The binder, a nanobody, covered a mostly beta-strand face of the ATP synthase F1 epsilon subunit from Youngiibacter. A patch of isoleucines lay on this face, alongside threonines and positively charged lysines and arginines. All structures and outcomes here were computed, and none was tested experimentally.

Target sequence: MKTFKLRIVTSRGRLVKTDVESFSGYTTEGSFQILPDHSPIIAILKDTDFTYSENGVKKSIRLEGGIMKFKENRLTITAARGAAV

Starting binder: QVQLQESGGGLVQAGGSLRLSCAASGNTSSILFMGWYRQAPGKEREFVAGITSSSTAVADSVKGRFTISRDNAKNTVYLQMNSLKPEDTAVYYCAALVDGSDDLYWGQGTQVTVSS

This is the structural model for those sequences.
Amino acid sequence: MKTFKLRIVTSRGRLVKTDVESFSGYTTEGSFQILPDHSPIIAILKDTDFTYSENGVKKSIRLEGGIMKFKENRLTITAARGAAV
Amino acid sequence: QVQLQESGGGLVQAGGSLRLSCAASGNTSSILFMGWYRQAPGKEREFVAGITSSSTAVADSVKGRFTISRDNAKNTVYLQMNSLKPEDTAVYYCAALVDGSDDLYWGQGTQVTVSS
Repeated sequence: MKTFKLRIVTSRGRLVKTDVESFSGYTTEGSFQILPDHSPIIAILKDTDFTYSENGVKKSIRLEGGIMKFKENRLTITAARGAAV
Repeated sequence: QVQLQESGGGLVQAGGSLRLSCAASGNTSSILFMGWYRQAPGKEREFVAGITSSSTAVADSVKGRFTISRDNAKNTVYLQMNSLKPEDTAVYYCAALVDGSDDLYWGQGTQVTVSS
């Protein structure tokens, strides 16, 4: 299964660094899903739960105050707060 | 690399207004996002407002009271804070995300104190 790199950093440090098949949730402009080789995007995230698939396992994370950047098959998220669900 | 300088903080009575400024310098053409975060004593840093080339957002706790704007020619973002409350008392930090970096660049912060 094709993957991209996911990195999530908060004010308390790095929360997630792994390879994933998908990342989904909401921006201030609506719902989204990032798949491998997605076009470049930067977006401000809603304060909500996000989901991703890692080795076929669906996982969730709560992010608040997040900003995402996708480029060169790498998704970087910086958030004020975050916690695994 | 970028440097961020906040200004405009101070002491204000509840119900009052302040406008914070964050001037960016250095490699400013690489900036993708600028925003404001705050940290009150004994609390975690929280998002307040942010702006990209195509969107803005404000935290639910300050919606209708705070507005973010940007002057692209000056590489400066502003936080207009109206109807201030004592719970808005915090150090306010400017942050920027630049192309090629996985981390935010941070300013030194500016104190906002709202007295009742």

Residues are numbered sequentially along each chain, not by an antibody scheme. Each mutant was compared with the reference, meaning the best design up to that point.

## Thr52 to Ala

The binder's Thr52, in CDR2, rested against target Ile44. With Ala there, predicted affinity was lower. Ala still reached Ile44, but its lone methyl probably covered less of that side chain.

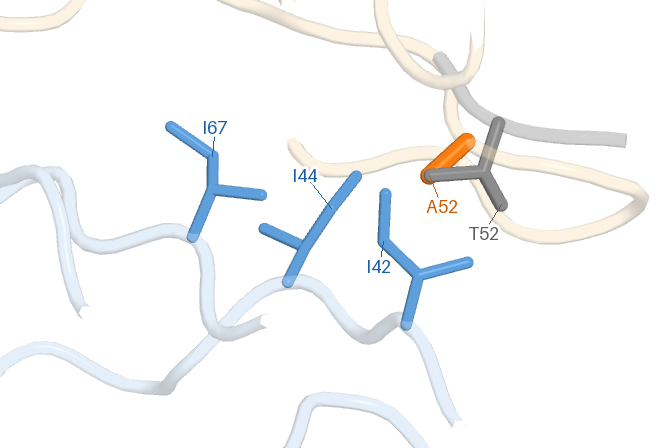
Thr52 to Ala near target Ile42, Ile44 and Ile67, with the old side chain gray, the new one orange and target residues blue. In every panel, a dashed line is a polar contact in that particular model; the text follows the consensus of the predictions, so the two can differ.

## Phe33 to Ile

In CDR1, Phe33 lay against target Ile44 and Ile67. Changing it to Ile was predicted to weaken binding greatly. Ile met Ile42 and Ile67 but lost Ile44, while binder Tyr37 gained a hydrogen bond to the backbone of target Gly65. A compact, branched side chain seemed a poor substitute for a broad ring.

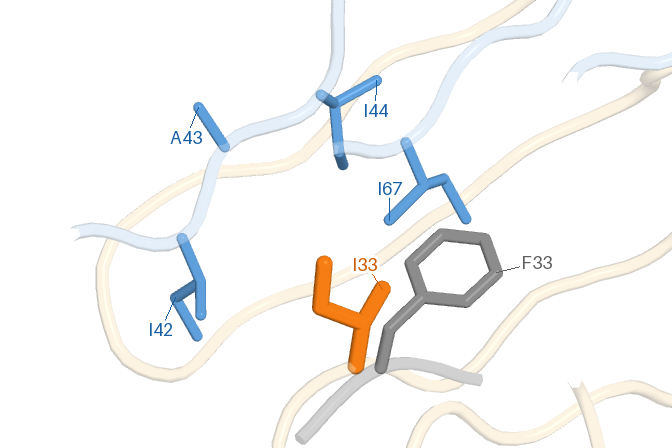
Phe33 to Ile, with target Ile42, Ala43, Ile44 and Ile67.

## Ser54 to Thr

Ser54 of CDR2 only grazed target Glu29. Computed binding stayed about level with Thr. The contact remained marginal, so the added methyl apparently found little to cover.

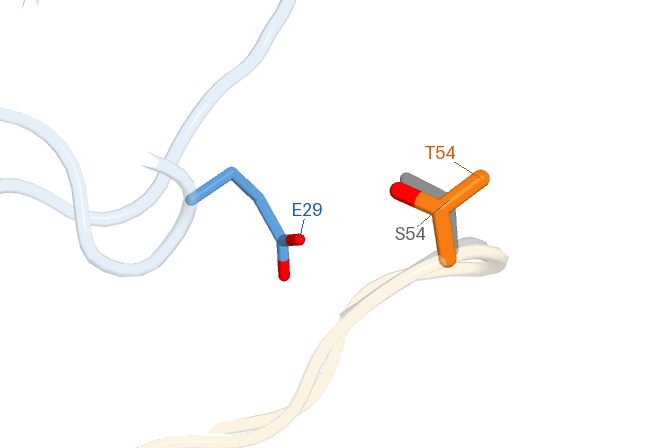
Ser54 to Thr beside target Glu29.

## Ser54 to Gln

The same serine, at the fringe of target Glu29, was changed to the longer Gln. Predicted affinity was again essentially unchanged. Gln also just brushed Glu29, and a new salt bridge between binder Asp103 and target Arg7 brought no net benefit. The starting design remained the reference.

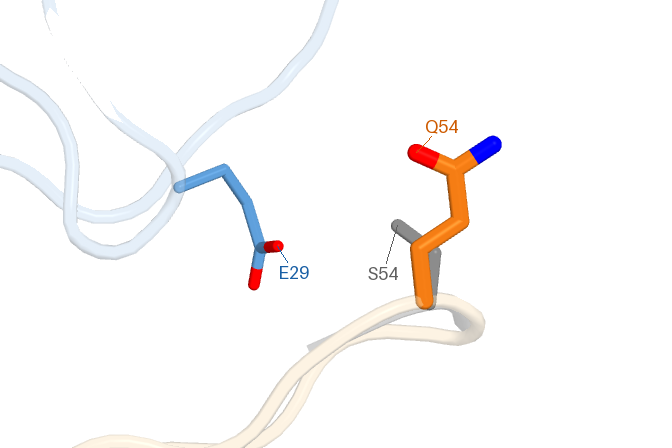
Ser54 to Gln beside target Glu29.

## Phe33 to Tyr

Phe33, on target Ile44 and Ile67, received a hydroxyl by becoming Tyr. Computed binding went up, and this mutant became the reference. The ring kept both partners. No hydrogen bond to the target appeared, so the contacts did not explain the gain.

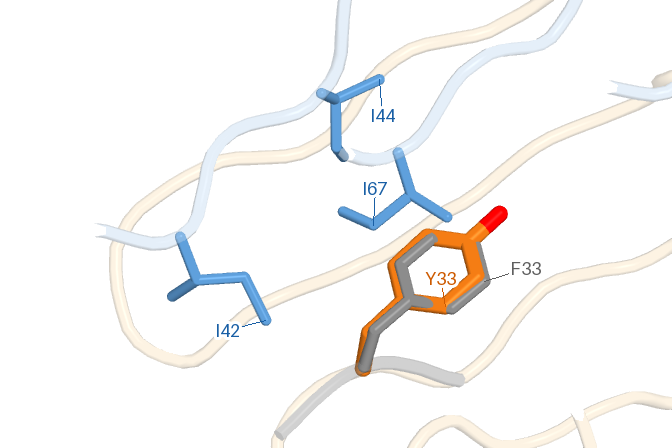
Phe33 to Tyr, with target Ile42, Ile44 and Ile67.

## Ser55 to Ile

Ser55 in CDR2 lightly touched target Thr28, Glu29 and Ile44. Ile in its place was predicted to weaken binding. It skimmed the same residues and Ala43, while binder Ala57 settled against target Thr28. The hydrophobic bulk probably found no snug fit on this partly polar rim.

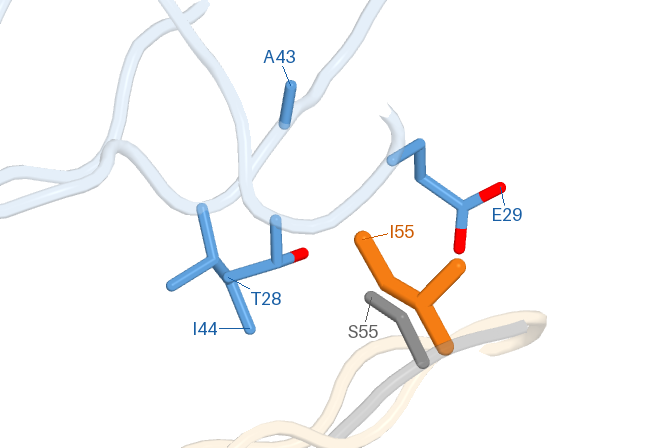
Ser55 to Ile, with target Thr28, Glu29, Ala43 and Ile44.

## Leu32 to Lys, Ser55 to Phe, Thr56 to Ala and Asp99 to Gly

Before these changes, the binder's Leu32 sat on target Ile42, and its Asp99 formed a salt bridge with target Lys71. Ser55 grazed target Thr28, Glu29 and Ile44, and Thr56 grazed Ile44. The combined mutant had much lower predicted affinity. It could not be placed reliably on the target. Putting a charge by Ile42 and removing the partner of Lys71 were plausible costs, but no single change could be blamed.

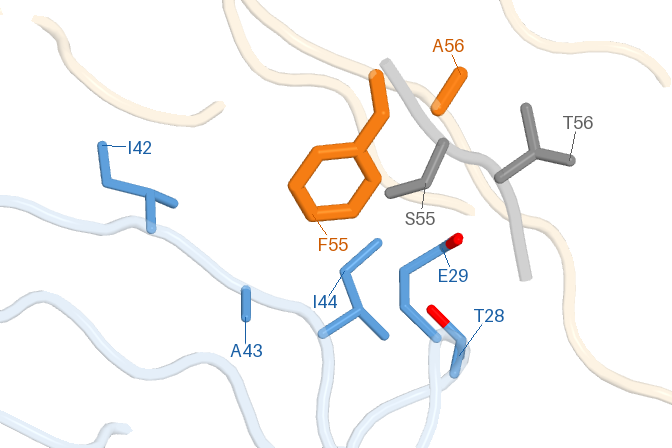
Ser55 to Phe and Thr56 to Ala, with target Thr28, Glu29, Ile42, Ala43 and Ile44.

## Leu104 to Val

Leu104 in CDR3 leaned on target Thr78. Computed binding went down when it became Val. That contact survived, but the salt bridge from binder Glu44 to target Arg81 was lost. The shorter side chain may have filled the space over Thr78 less well.

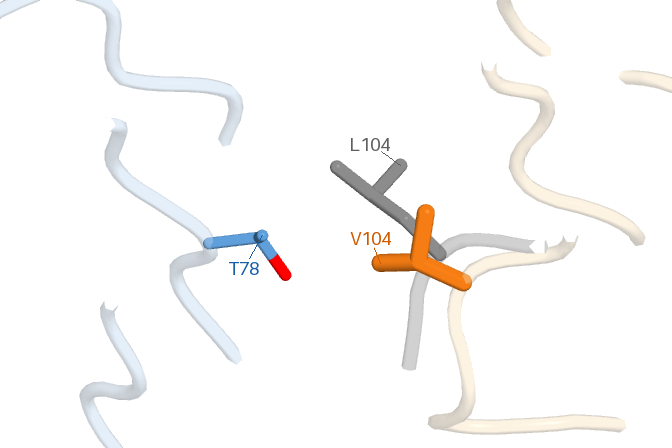
Leu104 to Val against target Thr78.

## Leu32 to Ile

Leu32, the CDR1 residue on target Ile42, was exchanged for its isomer Ile. Predicted affinity was lower. Ile touched both Ile42 and Lys69, and binder Ala57 met target Thr28. Target Lys69 gained a salt bridge with binder Asp99 but lost its hydrogen bond with the backbone of binder Ser101. Branching nearer the backbone may have disturbed the fit of neighbouring CDR3.

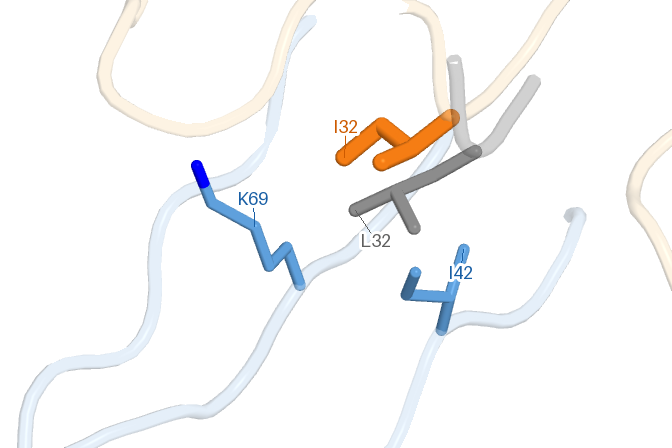
Leu32 to Ile, with target Ile42 and Lys69.

## Tyr33 to Leu

The reference's Tyr33 covered target Ile44 and Ile67. With Leu, computed binding went down sharply. Leu touched both, as well as Ile42, and binder Ala57 met target Thr28, but binder Glu44 lost its salt bridge to target Arg81. Taken with the Ile mutant, this suggested that the patch preferred a flat aromatic ring, and that hydrophobicity alone was not enough.

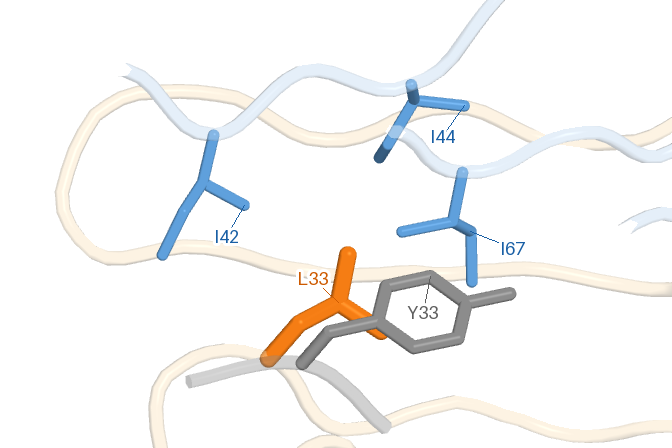
Tyr33 to Leu, with target Ile42, Ile44 and Ile67.

## Leu97 to Arg

In the reference, Leu97 of CDR3 made only light contact with target Ile42, Ile67 and Lys69. Arg was predicted to weaken binding severely. It lay against target Thr76 with its positive charge close to Lys69, and the bridge from binder Glu44 to target Arg81 disappeared. Repulsion between like charges was the likely cause.

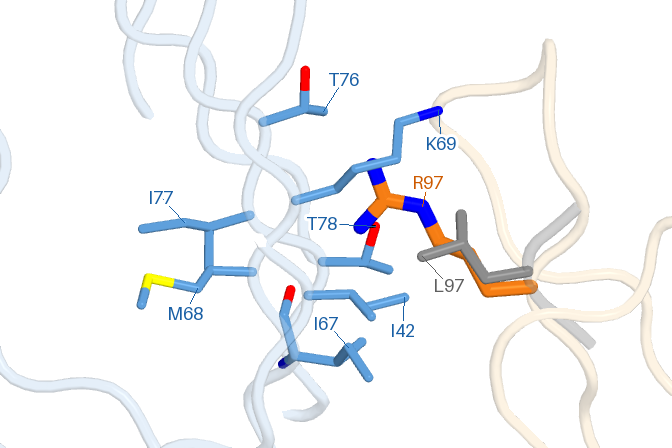
Leu97 to Arg, with target Ile42, Ile67, Lys69, Thr76 and Thr78.

## Ser55 to Gly, Ala57 to Ser, Ser101 to Val and Leu104 to Pro

In CDR2, Ser55 brushed target Thr28, Glu29 and Ile44, and Ala57 rested on Ile44. In CDR3, Ser101 made a backbone hydrogen bond to target Lys69, and Leu104 lay on target Thr78. Predicted affinity was far lower for this mutant.

Gly55 had no lasting contact, Ser57 met Thr28 and Ile44, and Val101 and Pro104 kept their predecessors' contacts. Binder Asp102 lost its hydrogen bond to target Thr76. Proline may have strained CDR3, though its effect could not be separated from the rest.

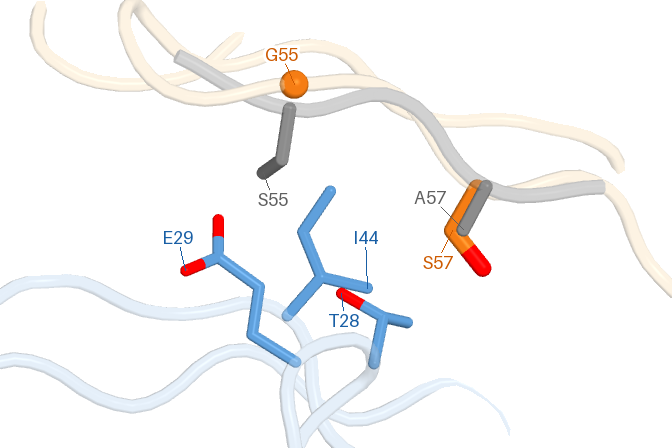
Ala57 to Ser and Ser55 to Gly, with target Thr28, Glu29 and Ile44.

## Leu104 to Thr

Leu104, resting on target Thr78, was changed to the polar Thr. Computed binding went down. Thr kept the contact and added a hydrogen bond to Thr78, but binder Asp102 no longer lay against target Thr76. As with Val, a short, beta-branched side chain seemed to fit less well than Leu, even with a hydrogen bond.

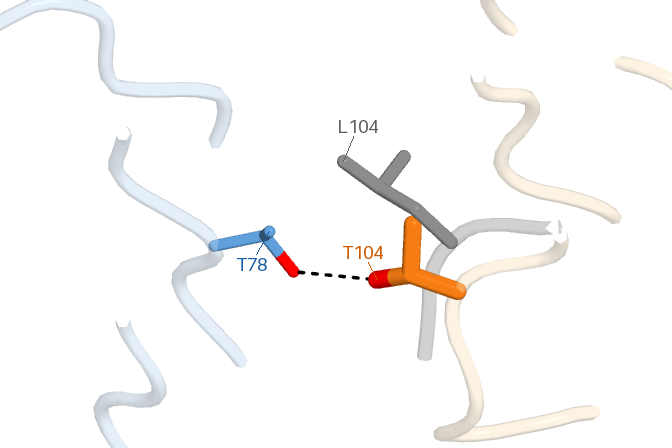
Leu104 to Thr against target Thr78.

## Gly100 to Asp

Gly100 in CDR3 was just in reach of target Lys69. Asp was predicted to strengthen binding, and the mutant became the reference. Asp100 itself still only grazed Lys69, but binder Asp99 gained a backbone hydrogen bond to it. The extra negative charge may have suited this basic surface, or replacing a flexible glycine may have steadied the loop.

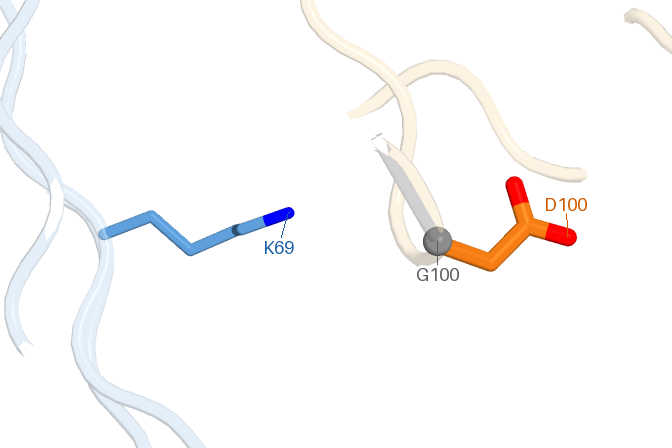
Gly100 to Asp near target Lys69.

## Gly50 to Asn

Gly50 of CDR2 made glancing contact with target Ile44. With Asn, predicted affinity was much lower. No reliable binding position emerged, so its contacts were unknown. There may have been too little room for the side chain.

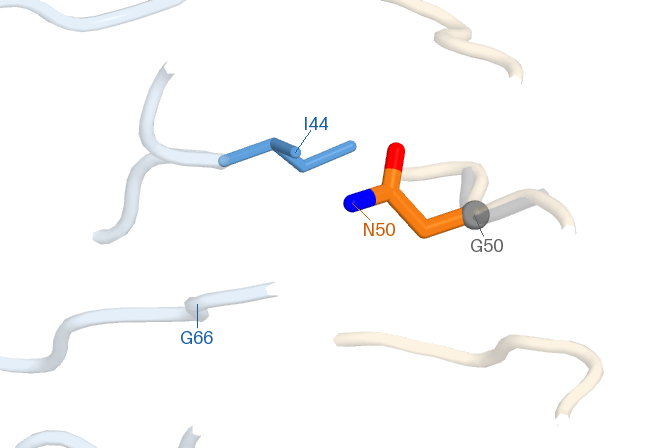
Gly50 to Asn laid onto the reference's pose, with target Ile44 and Gly66.

## Met34 to Val, Ala57 to Gly, Val58 to Tyr and Val98 to Thr

The binder's Met34 (CDR1) and Val58 (CDR2) had no consistent target contact. Its Ala57 lay on target Ile44, and Val98 (CDR3) made a backbone hydrogen bond to target Lys69. Computed binding went up, making this mutant the reference.

Val34 and Tyr58 still had no consistent contact, Gly57 only skimmed target Thr28 and Ile44, and Thr98 kept the backbone bond. Binder Asp99 gained a backbone hydrogen bond to target Lys71, while binder Asp102 traded its hydrogen bond to target Thr76 for a salt bridge with Lys69. CDR3 may have seated better, but no individual change could be credited.

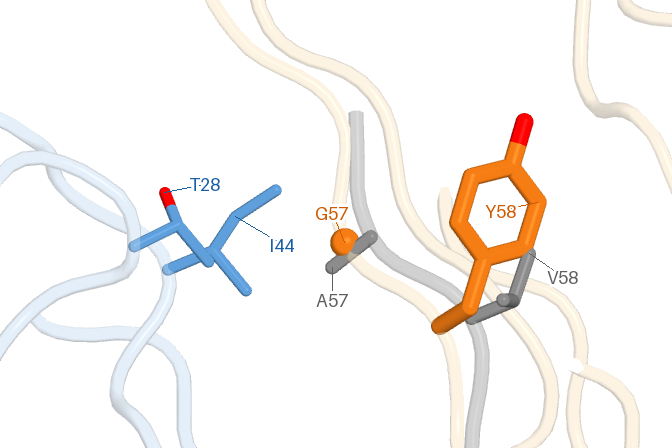
Ala57 to Gly and Val58 to Tyr, with target Thr28 and Ile44.

## The resulting design

That last mutant was the best overall, with a confidently modelled interface and much higher predicted affinity than the start. It carried Phe33 to Tyr, Met34 to Val, Ala57 to Gly, Val58 to Tyr, Val98 to Thr and Gly100 to Asp.

Final binder: QVQLQESGGGLVQAGGSLRLSCAASGNTSSILYVGWYRQAPGKEREFVAGITSSSTGYADSVKGRFTISRDNAKNTVYLQMNSLKPEDTAVYYCAALTDDSDDLYWGQGTQVTVSS

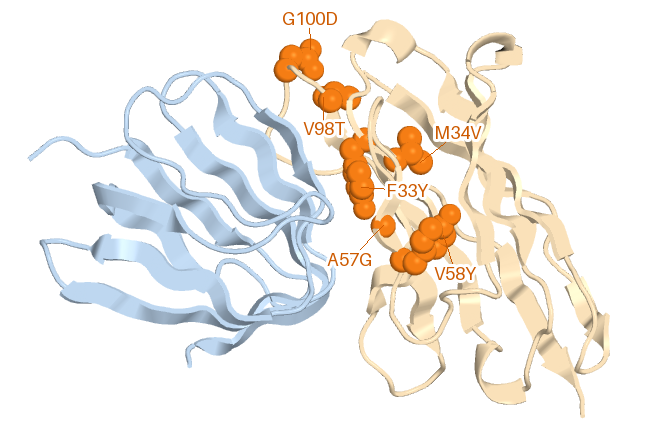
The whole final complex, with the target pale blue, the binder pale orange and side chains that differ from the start as orange spheres.

## What the target wants

On the target's isoleucine patch, the predictions favored an aromatic ring at binder position 33, Tyr above Phe, over Ile44 and Ile67. Around it they favored Leu32 on target Ile42, Thr52 on target Ile44 and Gly50 left small, with Leu104 on target Thr78.

For the basic surface they favored an acidic CDR3. Binder Asp99, Asp102 and Asp103 paired with target Lys71, Lys69 and Arg7 respectively, with Asp100 nearby and backbone hydrogen bonds from binder positions 98, 99 and 101 to Lys69. In the framework, which was not varied, Glu44 paired with target Arg12 and Phe47 covered target Gly65.

Binder position 54 tolerated both polar replacements. The predictions argued against aliphatic residues at 33, a positive charge at 97, short beta-branched residues at 104, Ile at 32 or 55, Ala at 52 and Asn at 50.